Client: The target is the adenine-specific site-specific DNA-methyltransferase of Escherichia coli.

Target sequence: MSKELLSGTPLKWVGGKSRIMNTLKAHLPEADCLVEPFVGGASVFMNTSYKRYILGDSNGALINFYRQARDNSDSLIDEAKTLFLNHNNRGDYLIIRETFNAENHAFLNSRTGISDRRELRLAAMFLYLNRHSFNGLFRVNGKGDFNVPFGCYRKPYFPEREIRAFADKANSTRTLLIHADFKDTLNSASHLFGMGNTLCVYCDPPYLQFSGRDNFTAYGKTIR

Starting minibinder, 64 residues: MIIFVIRFKVGKGYQSDGDVKKTLEFLKKLIEENKDNPSMVELLEFLQKFVIKYADSEYAKIFR

Computed backbone of the complex, before any changes:
Amino acid sequence: MSKELLSGTPLKWVGGKSRIMNTLKAHLPEADCLVEPFVGGASVFMNTSYKRYILGDSNGALINFYRQARDNSDSLIDEAKTLFLNHNNRGDYLIIRETFNAENHAFLNSRTGISDRRELRLAAMFLYLNRHSFNGLFRVNGKGDFNVPFGCYRKPYFPEREIRAFADKANSTRTLLIHADFKDTLNSASHLFGMGNTLCVYCDPPYLQFSGRDNFTAYGKTIR
Amino acid sequence: MIIFVIRFKVGKGYQSDGDVKKTLEFLKKLIEENKDNPSMVELLEFLQKFVIKYADSEYAKIFR
Repeated sequence: MSKELLSGTPLKWVGGKSRIMNTLKAHLPEADCLVEPFVGGASVFMNTSYKRYILGDSNGALINFYRQARDNSDSLIDEAKTLFLNHNNRGDYLIIRETFNAENHAFLNSRTGISDRRELRLAAMFLYLNRHSFNGLFRVNGKGDFNVPFGCYRKPYFPEREIRAFADKANSTRTLLIHADFKDTLNSASHLFGMGNTLCVYCDPPYLQFSGRDNFTAYGKTIR
Repeated sequence: MIIFVIRFKVGKGYQSDGDVKKTLEFLKKLIEENKDNPSMVELLEFLQKFVIKYADSEYAKIFR
């Protein structure tokens, strides 16, 4: 039972694919590029072998985290380690959550982006919250504030290996990371690859997860 | 939760009208099966338009 059979991902995320990954891979067609308009936790990205990837998500903080992991992995790891150190308690969690919300609002409302340093720190806070929040949920209220309670884990896992693996793969495949809804992500994919290329579009939308089960056998077979 | 995949070739040299037809029929079936989920219908209808616009086949051109 080796971790080498299934590549880990940097984040805890709803809709993990570990149990169905072999079935998914058997049904994924060959193509020049895999497009994920709802990348989420990036488990399909980490566990497939396409030449190129386009990874999109409407969650701007998530895409910022992946961009920092791709482009600045050493700095991201160092910054996140300082947040993990001695901050596994509810008081510090709530302070970091409040700081994240203020910085995330600034990030999402900026036409030109916030500073490189602030974007790096935002990504580090995103990782901290992911590993210290209840079930690793990402949930926002009507004002766009992340509001997940403290998870009370005894020793939150720091995913250094997974961040480095993500960076290596994203750079070796020249992966594009797009903060956009699925319509803009798909339109970007068509413009970027030009005529003659094949696209595989893998859709795992976050709509209606009543049972929490992933059911890949639903209707993907006829276009495999 | 529904996970699905479509595959197609962008632009000139598309493989066959049969492959595009199968993809569009698959999407039509998914739309009917998810008709009570407006967000899912919106995604699936967009994918139909996306395939029609970018697939280079005689079948797709009928719908343009």

How does this design sit?

Consultant: All structures and outcomes here are computed predictions, not laboratory measurements. The binder's first strand pairs with the target strand running from Gly196 to Cys203, through backbone hydrogen bonds from binder Phe4, Ile6, Phe8 and Val10. On the binder's second helix, Leu43 rests against target Phe38, Phe182, Pro205 and Tyr207. Binder Phe46 and Phe50 cover the target helix around Leu186, and binder Glu42 forms a salt bridge with target Lys183.

Client: Trial 1 changes the binder's lysine 9 to arginine, valine 10 to isoleucine, glutamate 33 to histidine and leucine 43 to isoleucine. What happens?

Consultant: Predicted affinity is lower, so the start remains the parent sequence, the best design so far. Ile10 adds contact with target Ser190, but Arg9 loses target Gly196 and Ile43 loses target Tyr207. Position 33 stays off the interface. No single substitution can be blamed.

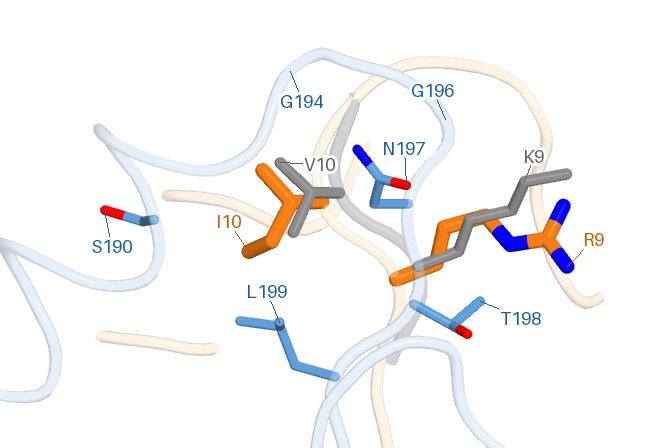
Valine 10 to isoleucine and lysine 9 to arginine, with old side chains gray, new ones orange, and target residues including Ser190, Gly196 and Leu199 blue. Only one of the repeated predictions is pictured each time, with dashes for its possible hydrogen bonds; the description keeps to bonds found in a majority of the models.

Client: What about trial 2, phenylalanine 4 to isoleucine and phenylalanine 8 to isoleucine?

Consultant: The pair is expected to help, and both enter the parent sequence. Their backbone bonds to target Cys203 and Leu199 persist. Position 4 gives up side-chain contact with Cys203, which binder Leu43 and Leu47 now reach. Isoleucine suits strands, and its smaller size may let the helix settle closer.

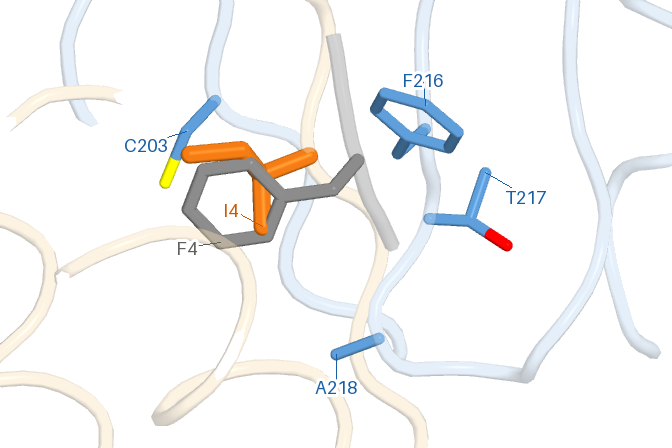
Phenylalanine 4 to isoleucine, beside target Cys203 and Phe216.

Client: Trial 3 combines isoleucine 4 to leucine, threonine 23 to phenylalanine, glutamate 33 to tyrosine and glutamate 42 to phenylalanine.

Consultant: Predicted affinity is far lower. The binder cannot be placed reliably, so its new contacts are unknown. Phenylalanine can reproduce neither Glu42's salt bridge to target Lys183 nor Thr23's hydrogen bond to the backbone of target Ala218, which may contribute.

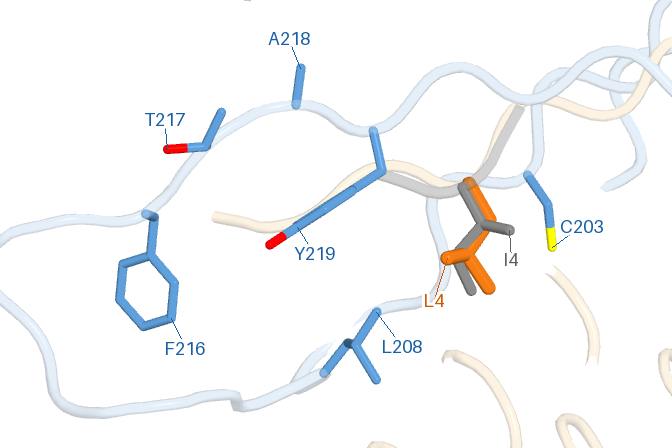
Isoleucine 4 to leucine, near target Cys203, Leu208 and Phe216.

Client: And trial 4, asparagine 37 to methionine with leucine 43 to phenylalanine?

Consultant: Together they are expected to hurt. In its loop, Met37 loses asparagine's hydrogen bond to the backbone of target Leu208. Phe43 stays in the hydrophobic pocket but loses target Tyr207, perhaps because a rigid ring fits less well.

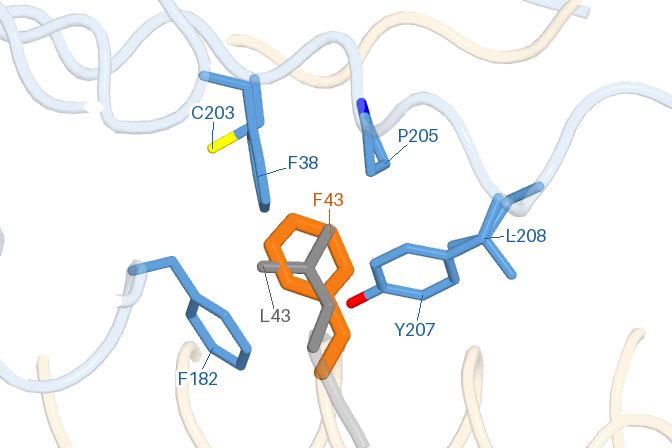
Leucine 43 to phenylalanine, among target Phe38, Phe182, Pro205 and Tyr207.

Client: Trial 5 changes only phenylalanine 46 to glutamate.

Consultant: That gives a much lower predicted affinity. Phe46 covers target Phe182, Lys183 and Leu186, whereas glutamate loses Leu186 and forms no salt bridge with the lysine. The likely cost is putting a charge where a ring shields a largely hydrophobic surface.

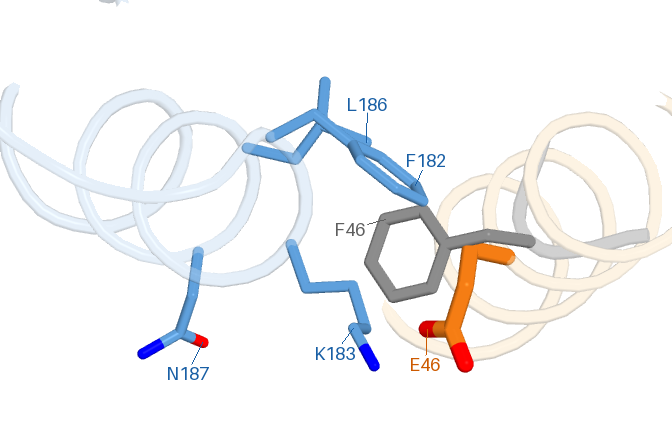
Phenylalanine 46 to glutamate, facing target Phe182, Lys183 and Leu186.

Client: Trial 6 brings methionine 1 to isoleucine, arginine 7 to asparagine, isoleucine 8 to threonine and glutamate 33 to tyrosine.

Consultant: This set is expected to hurt. Ile1 settles against target Tyr202 and Asp204, but Asn7 loses target Pro29 and Glu30. The strand pairing also slips: binder position 4 bonds to target Val201 instead of Cys203, and position 8 to target Asn197 instead of Leu199. That register may be less favorable.

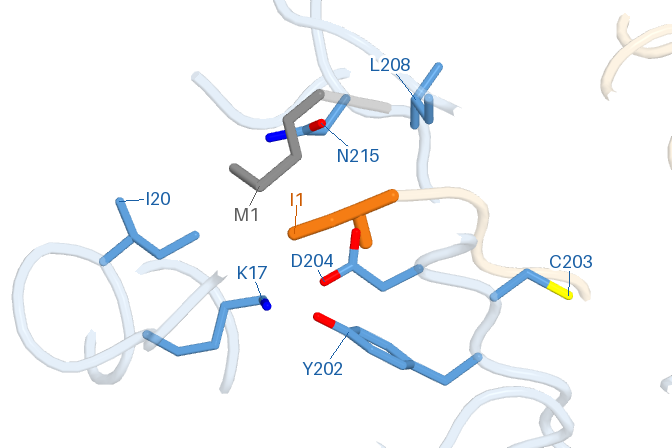
Methionine 1 to isoleucine near target Tyr202 and Asp204, with the old binder overlaid on the new pose.

Client: How does trial 7, asparagine 37 to glutamine, fare?

Consultant: Predicted affinity drops. Glutamine has the same amide group on a longer chain, yet the bond to target Leu208 disappears, suggesting that reach matters. Nearby, binder Met40 loses target Pro205, and binder Leu43 loses target Tyr207.

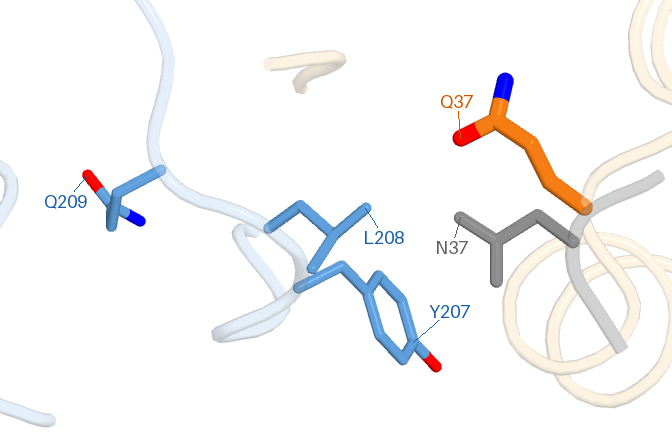
Asparagine 37 to glutamine, beside target Tyr207, Leu208 and Gln209.

Client: Trial 8 is arginine 7 to proline.

Consultant: Predicted affinity is about the same, and the parent sequence keeps arginine. Proline retains target Pro29 and Tyr219 but loses target Thr198 and the bond to Glu30. Proline usually disrupts strands, but gains elsewhere, including a backbone bond from binder Met1 to target Arg213, may compensate.

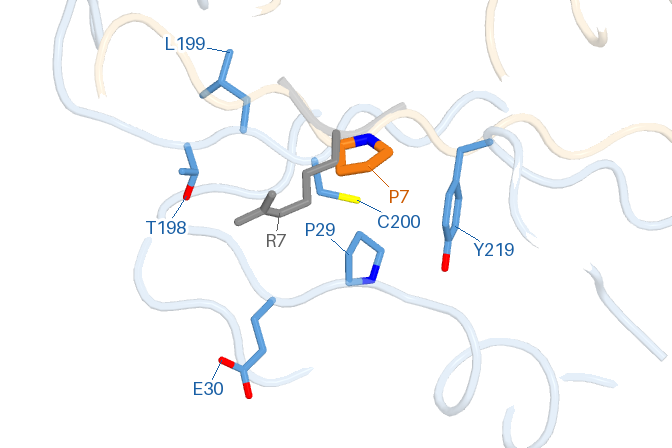
Arginine 7 to proline, near target Pro29, Glu30, Thr198 and Tyr219.

Client: What of trial 9, isoleucine 6 to methionine and leucine 43 to methionine?

Consultant: These substitutions lower predicted affinity. The pose shifts, with Met6 keeping its backbone bond to target Val201 but losing the side-chain contact, and Met43 losing target Cys203 and Tyr207. Flexible methionines may fill these sites less snugly than the original residues.

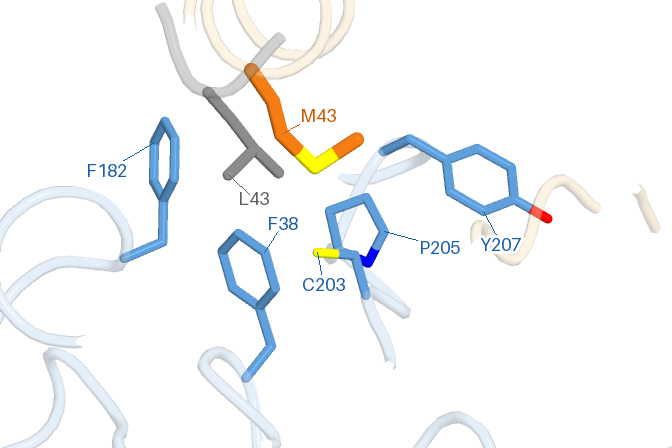
Leucine 43 to methionine, among target Phe38, Phe182, Cys203 and Tyr207.

Client: Trial 10 pairs leucine 43 to tyrosine with phenylalanine 50 to isoleucine.

Consultant: This is expected to hurt badly. No dependable binding arrangement emerges, so any explanation is tentative. Tyrosine brings bulk and a hydroxyl to leucine's hydrophobic pocket, while isoleucine removes the ring covering target Leu186 and Ser190.

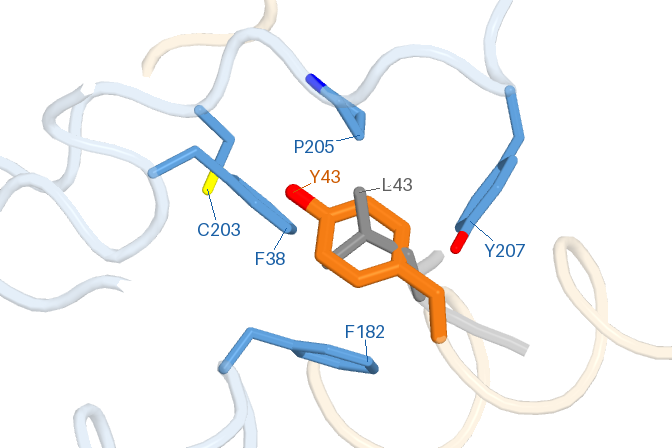
Leucine 43 to tyrosine, with target Phe38, Phe182 and Pro205.

Client: And trial 11, tyrosine 54 to histidine?

Consultant: Predicted affinity is higher, and His54 joins the parent sequence. This loop residue still touches target Ser190, though tyrosine's hydrogen bond to it is gone. Binder Lys9 gains target Thr198 and binder Val10 gains target Phe193, so the smaller ring may help indirectly by letting the strand's end settle.

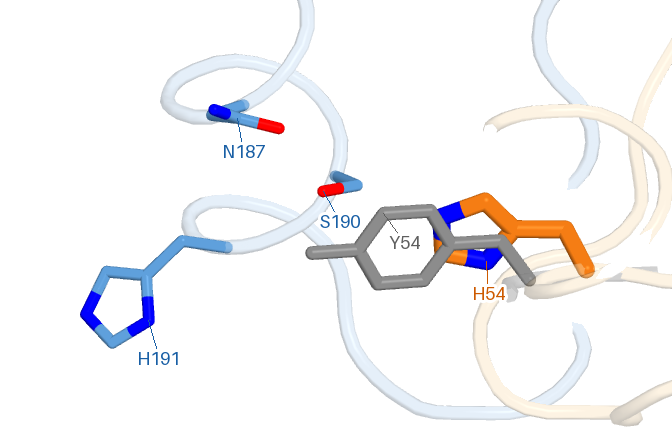
Tyrosine 54 to histidine, beside target Asn187, Ser190 and His191.

Client: Trial 12 changes asparagine 37 to aspartate.

Consultant: The substitution is expected to hurt. In this parent sequence Asn37 only grazes target Tyr207 and Leu208, and aspartate grazes just Tyr207, which explains little. Losses elsewhere may matter more, including binder Val10's contact with target Phe193 and binder Ile3's with target Asp204.

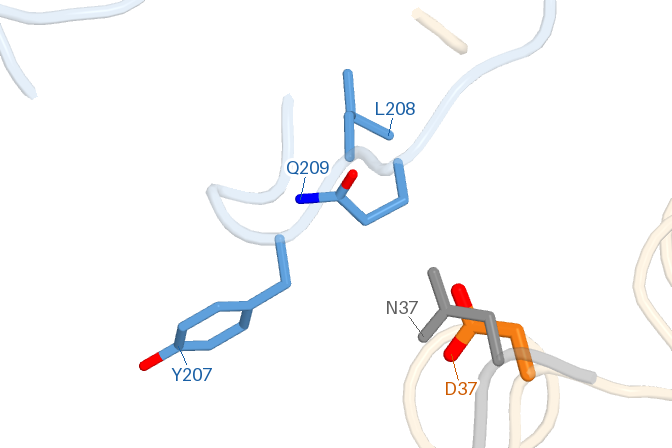
Asparagine 37 to aspartate, near target Tyr207, Leu208 and Gln209.

Client: What does arginine 7 to lysine do in trial 13?

Consultant: It leaves predicted affinity essentially unchanged, and arginine stays. Lysine likewise lies against target Pro29 and Thr198 and bonds to the backbone of target Glu30, so either long, positive side chain appears to serve.

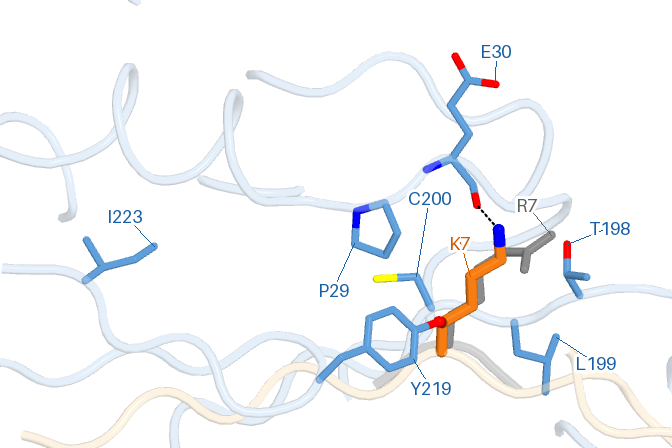
Arginine 7 to lysine, with target Pro29, Glu30 and Thr198.

Client: Trial 14 has isoleucine 2 to methionine, isoleucine 6 to leucine, glycine 11 to leucine and aspartate 19 to serine.

Consultant: Predicted affinity comes out lower. The binder adopts a different pose: position 2 moves from target Leu208 to Phe193 and Leu199, and position 6 trades its backbone bond with target Val201 for contact with Cys203. Binder Leu11 and Ser19 make no lasting contact. Disturbed strand pairing is a plausible cause.

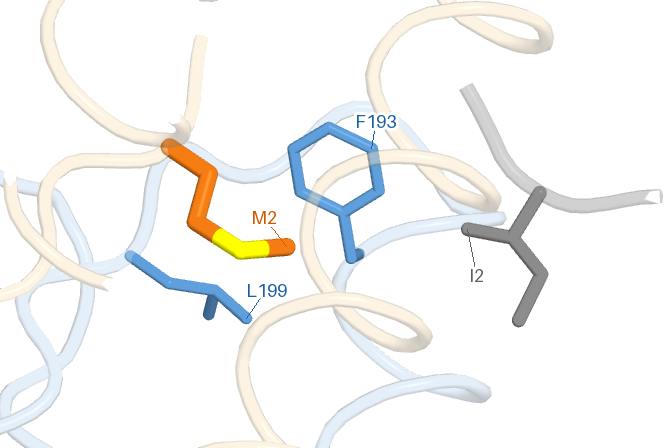
Isoleucine 2 to methionine near target Phe193 and Leu199, with the old binder overlaid on the new pose.

Client: Trial 15 makes serine 39 to threonine, phenylalanine 46 to tyrosine, isoleucine 62 to threonine and phenylalanine 63 to valine.

Consultant: The combination is expected to hurt, and the contacts do not show why. Thr39 keeps target Tyr207, while Tyr46 keeps the ring's contacts and adds a hydrogen bond to target Asn187. Positions 62 and 63, on the binder's second strand, have no persistent target contact before or after.

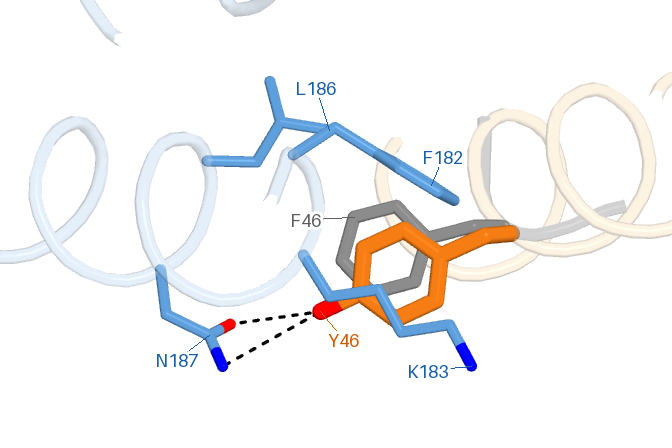
Phenylalanine 46 to tyrosine, facing target Phe182, Leu186 and Asn187.

Client: How about trial 16, with isoleucine 8 to methionine, asparagine 37 to leucine, leucine 47 to alanine and phenylalanine 50 to histidine?

Consultant: Predicted affinity falls sharply, and the binder's placement becomes uncertain. In the parent sequence, Ile8 meets target Leu199, Leu47 meets target Cys203 and Phe50 covers target Leu186. A smaller Ala47 and a more polar His50 may erode this hydrophobic layer, though neither is tested alone.

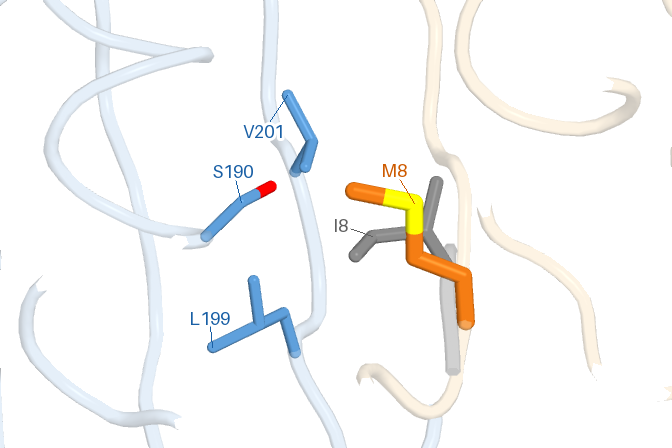
Isoleucine 8 to methionine, near target Ser190, Leu199 and Val201.

Client: Trial 17 combines isoleucine 2 to valine, aspartate 19 to asparagine, valine 20 to threonine and asparagine 37 to methionine.

Consultant: Predicted affinity rises, and all four are carried forward. The pose shifts, and position 2 exchanges contact with target Leu208 for a backbone hydrogen bond to target Tyr207. Binder Arg64 now reaches target Gly15 and forms a salt bridge with target Asp204, although it also nears the like charge of target Lys17. Binder Asn19 and Thr20 stay off the interface and Met37 only brushes it, so the benefit may come from the overall repositioning.

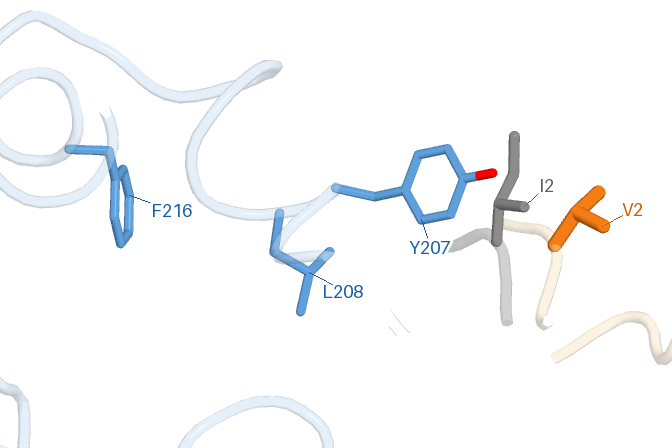
Isoleucine 2 to valine, beside target Tyr207, Leu208 and Phe216.

Client: Which design is best overall?

Consultant: The design from trial 17, with a confidently modelled interface and far higher predicted affinity than the start. Its new residues are Val2, Ile4, Ile8, Asn19, Thr20, Met37 and His54.

Final sequence: MVIIVIRIKVGKGYQSDGNTKKTLEFLKKLIEENKDMPSMVELLEFLQKFVIKHADSEYAKIFR

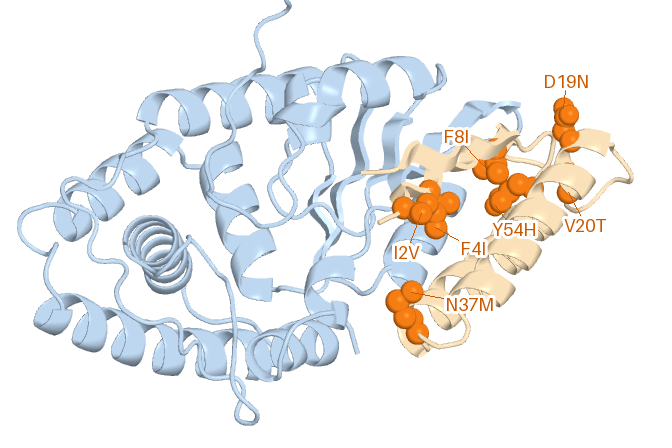
The whole final complex, with the target pale blue, the binder pale orange and side chains that differ from the start as orange spheres.

Client: What does this target want from a binder?

Consultant: The predictions favor a strand whose positions 4, 6, 8 and 10 pair with target Gly196 through Cys203. Compact, beta-branched hydrophobic residues suit it, with isoleucine at 4, 6 and 8 and valine at 10. Position 7 is more tolerant, accepting arginine, lysine or proline.

They also favor a hydrophobic helix face: leucine at 43 in the pocket around target Phe38 and Phe182, leucine at 47 against target Cys203, and phenylalanines at 46 and 50 over target Leu186. Of these, only position 46 is tested alone. Around the edge, histidine is preferred to tyrosine at 54, and the best design has salt bridges from binder Glu42 to target Lys183 and from binder Arg64 to target Asp204.

The predictions argue against glutamate at 46, glutamine or aspartate at 37, and combinations that replace Leu43, strip the helix of hydrophobic bulk or pull the strand out of register.